Minibinder variants against a DUF4440 domain-containing protein

The surface covered by the binder spanned helices, strands and connecting loops of the target, a DUF4440 domain-containing protein from Acetobacteraceae, and it mixed nonpolar side chains with polar and positively charged ones. The binder was a three-helix minibinder of 68 residues. Every structure and every effect on binding described here was predicted by computation, not measured.

Target sequence: MENMINNVTYEIIELHRLLQAWFRGENEEPLSCLLAHFAPGYMMVGAAGRVITLEGFEKALPSLKGSRPGLIMEIFDVKICQTFDGGILAFYREVQTQGEARTERWSTVLFVENAAKTQLLWKHLQETFLS

Starting binder sequence: SRRERDLRTDDRLFPALEAELRRRGYTEAEIEIAEMILSMLDADEDIPAQVERVIRLLERAIAKQKAQ

Modelled complex:
């Protein structure tokens, strides 16, 4: 239990560190390193209610490099909602700031293990803006 | 909050983007990419400015695809 929450929290924070760097134009790693965090068939529903598939995400990300200078993404309140064989349902809160702009969202994520059971892969993400 | 993404603004922004892209002759596939780009950008209440920003980013995506 304690190792599982730490591993989930670390993965959530690590992906957001990579995304933040990408959007700020400060990443040193290729896109393939970022995409390796996602399971086949990954999809998400963003806080604005739009569905984003892994294919769409891959196509859009190159143009988005450096598109959000000064972006800060912060993760809070990570919880494991449920564990099951080969997967984890987790919940967290994300605060984004950029200049004077600030947004906050609840996120629910389904993780699945890779075949080697060495990494949690993002399988599905649902985000909702806090009101 | 004025600084949170306003759902009513999104209700106007996505149709405005789509209409402008169709007027300029972009394909359905390109419009889909543009909508994905828009969903990943920071909030901005200036709809015409945000539409133009998305179009610039879409053109970067198209150019990168042709270079590969």
């Amino acid at each position: 239990m304690e190792n599982m929450i730490n591993n989930v929290t670390y993965e959530i924070i690590e992906l957001h560190r990579l995304l933040q760097a990408w959007f700020r134009g400060e990443n040193e790693e290729p896109l393939s390193c970022l995409l390796a965090h996602f399971a086949p068939g990954y999809m998400m529903v963003g806080a604005a209610g739009r569905v984003i598939t892994l294919e769409g995400f891959e196509k859009a990300l190159p143009s988005l490099k450096g598109s959000r200078p000064g972006l800060i993404m912060e993760i809070f309140d990570v919880k494991i909602c449920q564990t099951f064989d080969g997967g984890i349902l987790a919940f967290y809160r994300e605060v984004q700031t950029q200049g004077e702009a600030r947004t906050e969202r609840w996120s629910t994520v389904l993780f699945v293990e890779n075949a080697a059971k060495t990494q949690l892969l993002w399988k599905h993400l649902q985000e909702t803006f806090l009101s | 909050s004025r600084r949170e993404r306003d759902l009513r603004t999104d209700d106007r922004l996505f149709p405005a983007l789509e209409a402008e892209l169709r007027r300029r002759g972009y394909t359905e596939a390109e419009i889909e990419i543009a909508e994905m780009i828009l969903s990943m950008l920071d909030a901005d209440e200036d709809i015409p400015a945000q539409v133009e920003r998305v179009i610039r980013l879409l053109e970067r995506a198209i150019a990168k695809q042709k270079a590969q």

Each step made one or more replacements in the running best and was compared with it. The first running best was the starting design, which could not be placed reliably on the target.

1. R3L ranked about level with the starting design. In the variant's model, L3 in the binder's first helix lay against target F129 and S131, whereas the old arginine had no dependable contacts to compare. The new packing brought no predicted advantage, and the replacement was not kept.

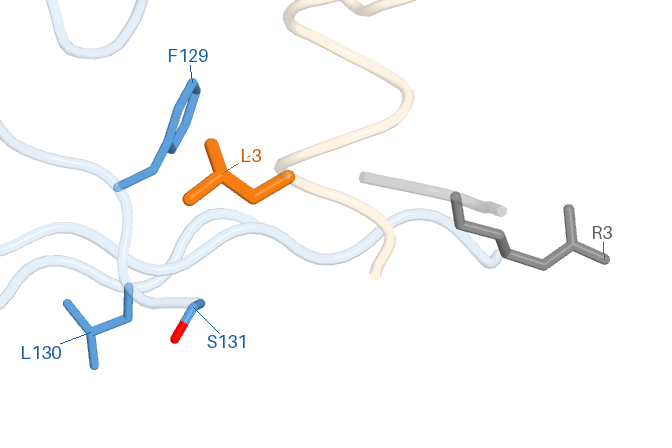
R3L beside target F129, L130 and S131, with the old binder laid onto the new pose, the old side chain in gray, the new one in orange and target residues in blue. In every panel, a dashed line is a polar contact in that particular model; a bond that most other predictions lack is treated as absent in the text.

2. L57A scored below the starting design. Neither version had a well-defined position on the target, so contacts could not explain the loss. Alanine removed most of a nonpolar side chain from the third helix, which may have cost packing within the binder or at the interface. L57 stayed.

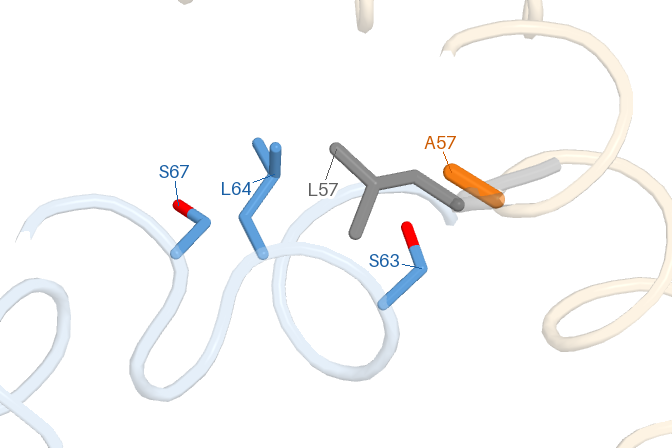
L57A, shown with target S63, L64 and S67.

3. R53D+L57T+K64E ranked worse and was set aside. The replacements exchanged two positive side chains on the third helix for negative ones and introduced threonine, which suits helices less well than leucine does. Placement on the target remained uncertain, and no single replacement could be blamed.

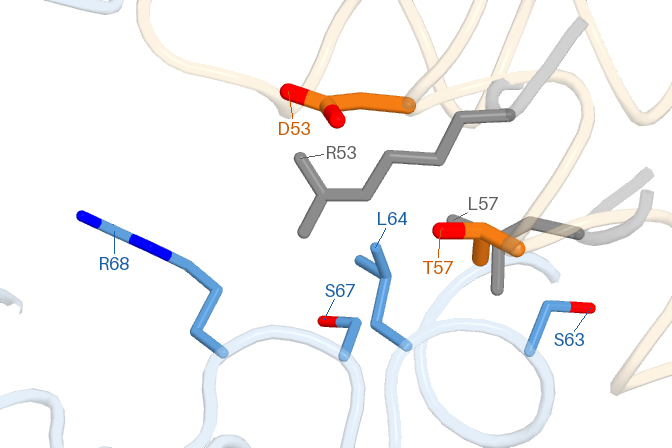
L57T and R53D near target S63, L64, S67 and R68.

4. D10S left the ranking essentially unchanged. The new serine in the first helix only grazed target A48, and the contacts of the original aspartate were unknown. Trading the charge for a small polar group was apparently not enough to matter, so the starting design remained the running best.

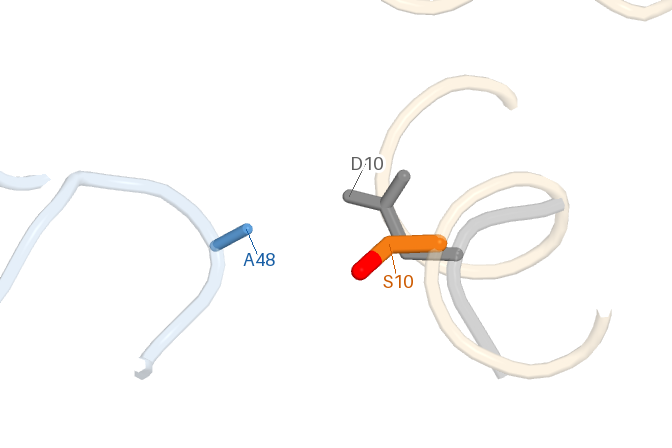
D10S next to target A48.

5. M36Y+S39F+R60S was expected to reduce affinity. It put two aromatic rings on the second helix and shortened a side chain on the third. Like its parent, the variant had no trustworthy arrangement on the target, which left the cause unresolved. None of the three was retained.

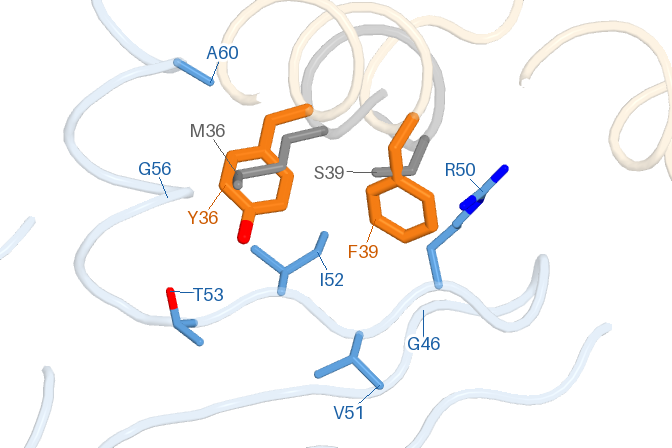
M36Y and S39F with target residues including R50, I52, G56 and A60.

6. L57S ranked lower than the starting design and was dropped. Again there were no reliable contacts to read. Alanine and serine had now each lost as single replacements, and threonine had been part of a losing set, suggesting that binder position 57 benefited from the nonpolar bulk of leucine.

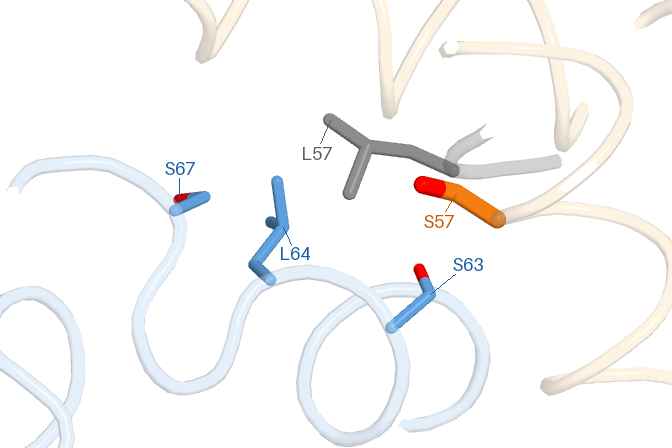
L57S, shown with target S63, L64 and S67.

7. D6R scored above the starting design. Where the parent had no settled placement, the variant rested R6, in the first helix, against target F129. Arginine has a long aliphatic stem and a flat end group that can lie along an aromatic ring, so it plausibly suited this strand residue better than the short aspartate. The D6R variant became the running best.

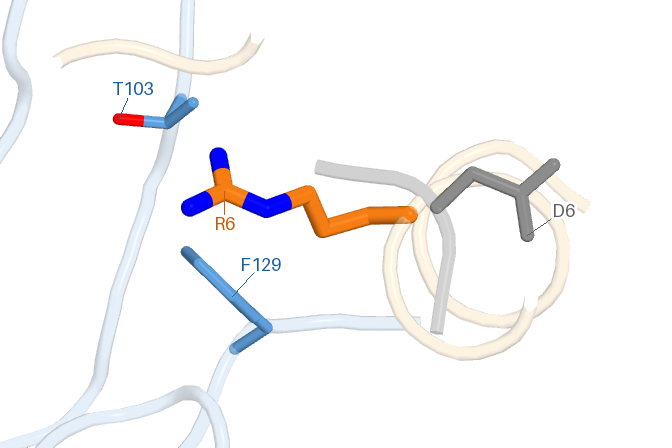
D6R beside target T103 and F129.

8. D10Y+R60K ranked far higher than the running best. In the first helix, D10 had packed against target A48, and Y10 reached F129 as well. In the third helix, K60 kept the packing on target S63 but lacked the hydrogen bond that R60 had made to its backbone. Binder R6 also gained contact with target T103 and hydrogen bonds to the backbones of R102 and S131. The tyrosine ring may have seated the first helix more firmly on the strands, although neither replacement was tested alone. Both were carried forward.

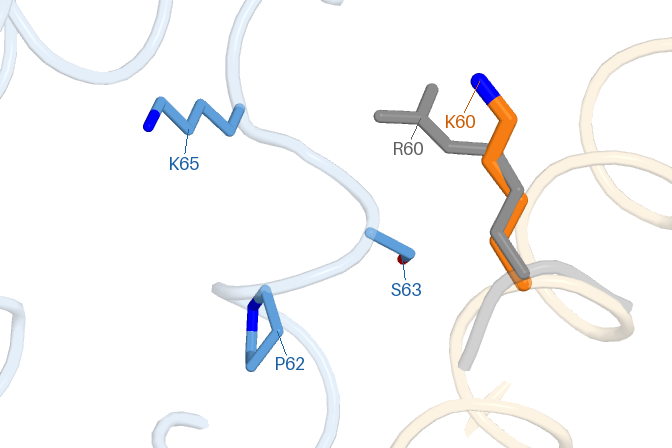
R60K near target P62, S63 and K65.

9. I33E was expected to hurt binding. I33, in the second helix, had leaned on target K59, but the glutamate hardly reached it, and binder M36 lost its contact with target I52. Despite the opposite charges, no salt bridge appeared. The lysine seemed to serve here as a nonpolar surface, through its carbon chain, and I33 was retained.

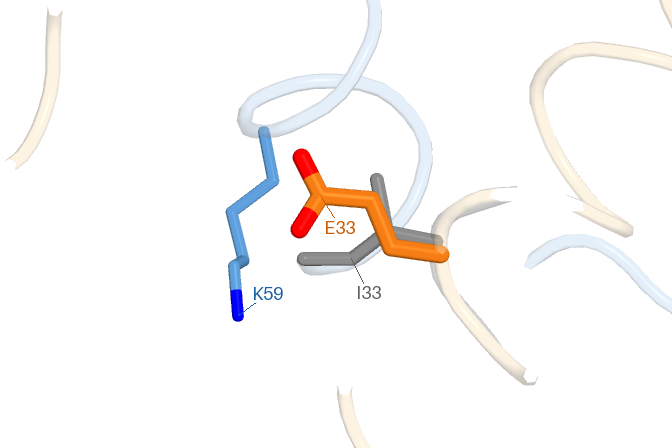
I33E next to target K59.

10. I33V scored on a par with the running best. Valine preserved the packing against target K59 and added contact with target A60. Set beside the glutamate result, this suggested that the position preferred a branched nonpolar side chain, with some freedom in size. With no gain, the running best kept isoleucine.

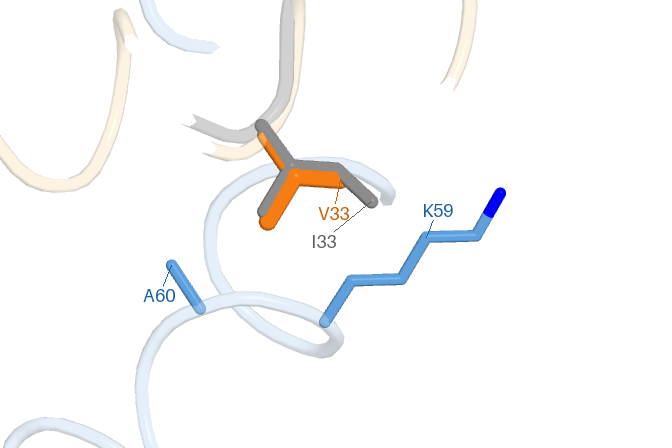
I33V with target K59 and A60.

11. Q65Y made no appreciable difference to the ranking. Near the end of the third helix, glutamine had only brushed target K59, while tyrosine packed against it. The fuller contact was perhaps too peripheral to count, and the replacement was not adopted.

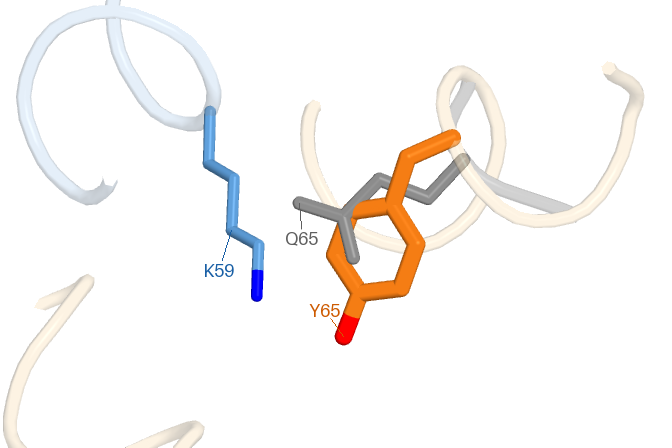
Q65Y beside target K59.

12. R6S+S39E+D42H ranked about the same as the running best. In the second helix, S39 had touched only target I52; E39 also met G46, A48 and R50 and hydrogen-bonded to the backbones of A47, A48 and R50. Binder S1 picked up target S131. Against these gains, S6 kept target F129 but gave up the arginine's backbone hydrogen bonds and its packing on T103. In the binder's loop, H42 replaced the salt bridge from D42 to target R68 with marginal contact to R68 and Q98, and binder I37 lost target A60. Gains and losses may have cancelled, and the set was not kept.

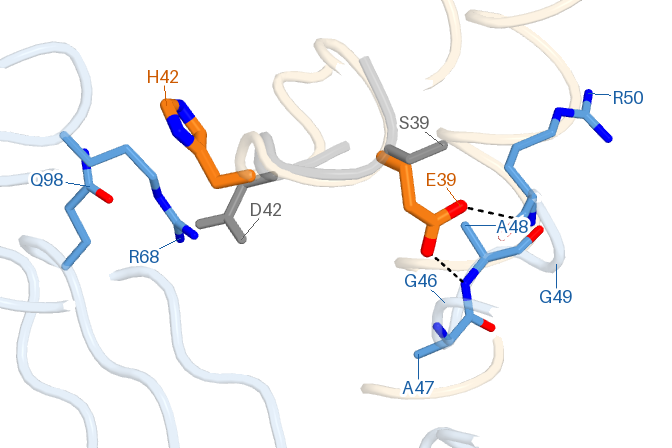
S39E and D42H with target G46 through R50, R68 and Q98.

13. K64I was expected to enhance affinity. Both side chains, late in the third helix, packed against target P62. Elsewhere, binder R3 lost target L130 and binder F14 lost target A48, so the pattern of contacts did not itself explain the gain. A likely reason was that isoleucine matched the nonpolar proline ring better than a flexible, charged lysine. K64I joined the running best.

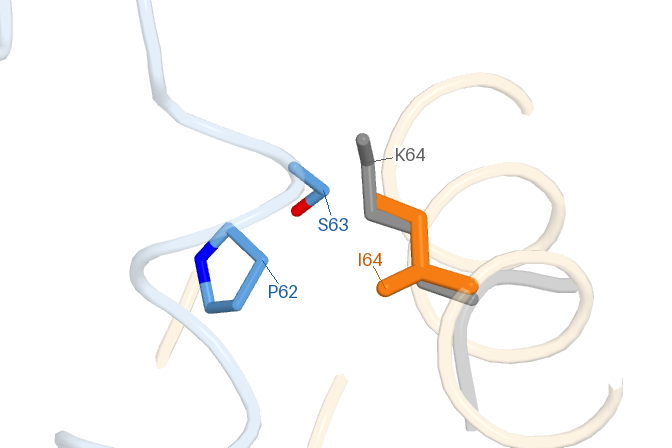
K64I near target P62 and S63.

14. F14D+M40Y scored far below the running best. F14, in the first helix, had lain against target R50, and M40, in the second, had occupied a hydrophobic patch formed by target F23, I52, F57 and L64. After the replacements, the binder could no longer be placed with confidence. A rigid tyrosine may not have fitted where methionine could bend, and aspartate removed an aromatic surface, but the two effects could not be separated. The pair was discarded.

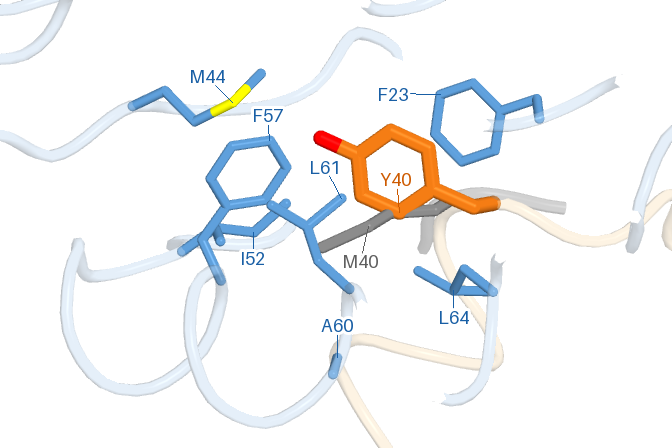
M40Y among target residues including F23, I52, F57 and L64.

15. D11E+M36V+D42P ranked better than the running best. In the second helix, M36 had been touching only target G56, whereas V36 met I52, G56 and A60. In the loop, P42 packed against target R68 in place of the aspartate's salt bridge, and position 11 had no persistent target contact in either form. Binder F14 regained target A48 and binder I33 gained target A60, while binder S39 and L41 lost target I52 and L64, respectively. The compact valine may have let the helix sit closer, and proline may have stiffened the loop, but the credit belonged to the set. All three were carried forward.

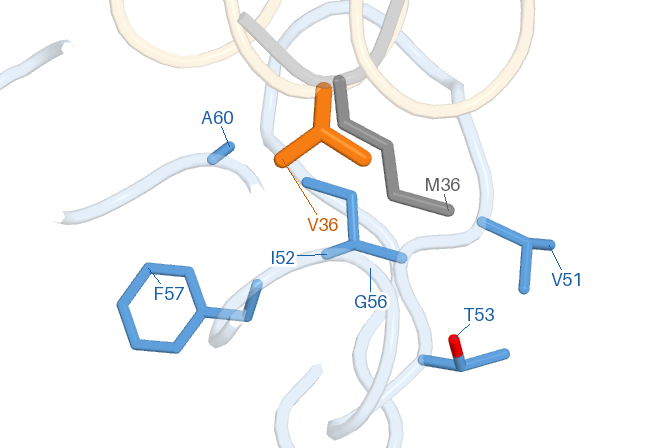
M36V with target residues including I52, G56 and A60.

16. R6H+L41P ranked far worse and was rejected. H6 still lay on target F129 but lost the packing on T103 and the hydrogen bond to the S131 backbone. In the loop, P41 scarcely reached target R68, against which L41 had packed. Binder R3 gained target S131, but binder L7, P42 and L57 lost their packing on target F129, R68 and S63, respectively. Because serine at position 6 had been tolerated in step 12, distortion of the loop by a second consecutive proline was a plausible cause. That earlier set may have held compensating changes, however, so the attribution stayed uncertain.

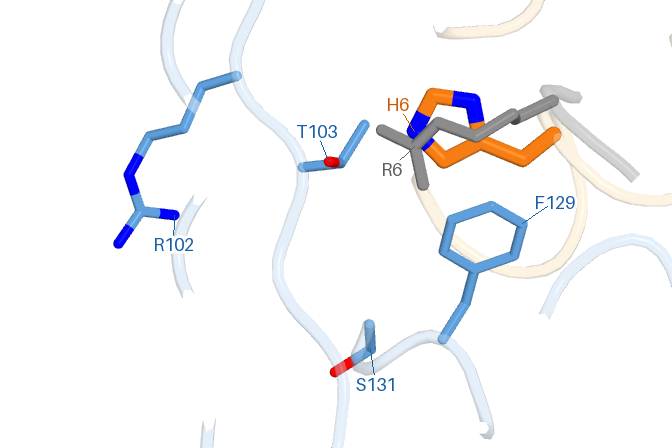
R6H beside target R102, T103, F129 and S131.

The overall best was the design from step 15, which carried D6R+D10Y+D11E+M36V+D42P+R60K+K64I. It ranked far better than the starting design, and its interface was predicted with confidence.

Final binder sequence: SRRERRLRTYERLFPALEAELRRRGYTEAEIEIAEVILSMLPADEDIPAQVERVIRLLEKAIAIQKAQ

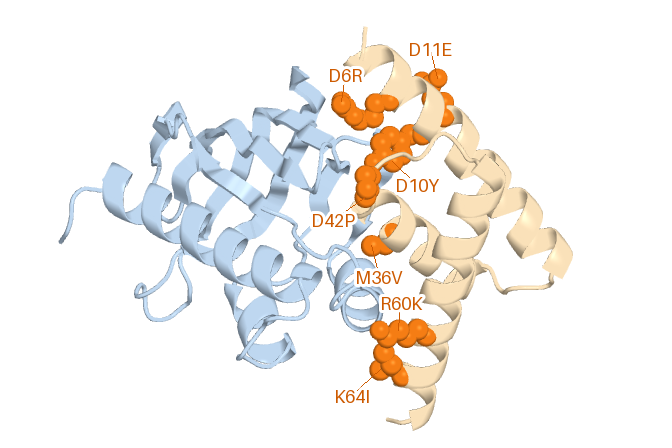
The whole final complex, with the target in pale blue, the binder in pale orange and the side chains that differ from the start as orange spheres.

On the binder's first helix, the predictions favored long and aromatic side chains. R3, R6, L7 and Y10 gathered around target F129, with R6 also reaching T103 and the S131 backbone. Binder Y10 and F14 covered target A48, and F14 also met R50. Arginine at position 6 was supported by a single replacement, and tyrosine at position 10 only together with R60K.

On the second helix, the favored side chains were mostly nonpolar: isoleucine or valine at 33 against target K59 and A60, V36 over target I52, G56 and A60, I37 on target A60, and M40 against target F23, F57 and L64. Binder E35 added a salt bridge to target R50, though it was never varied. In the loop, L41 and P42 packed against target R68, where the best design did without a salt bridge. On the third helix, the predictions favored leucine at 57 and isoleucine at 64, against target S63 and P62 respectively, with binder K60 also on S63 and binder R53 hydrogen-bonded to the backbone of target S67.

The predictions argued against small side chains at binder position 57 and glutamate at 33, and most strongly against the pairs F14D+M40Y and R6H+L41P. Extra contact alone, as with Q65Y, was no assurance of better predicted binding.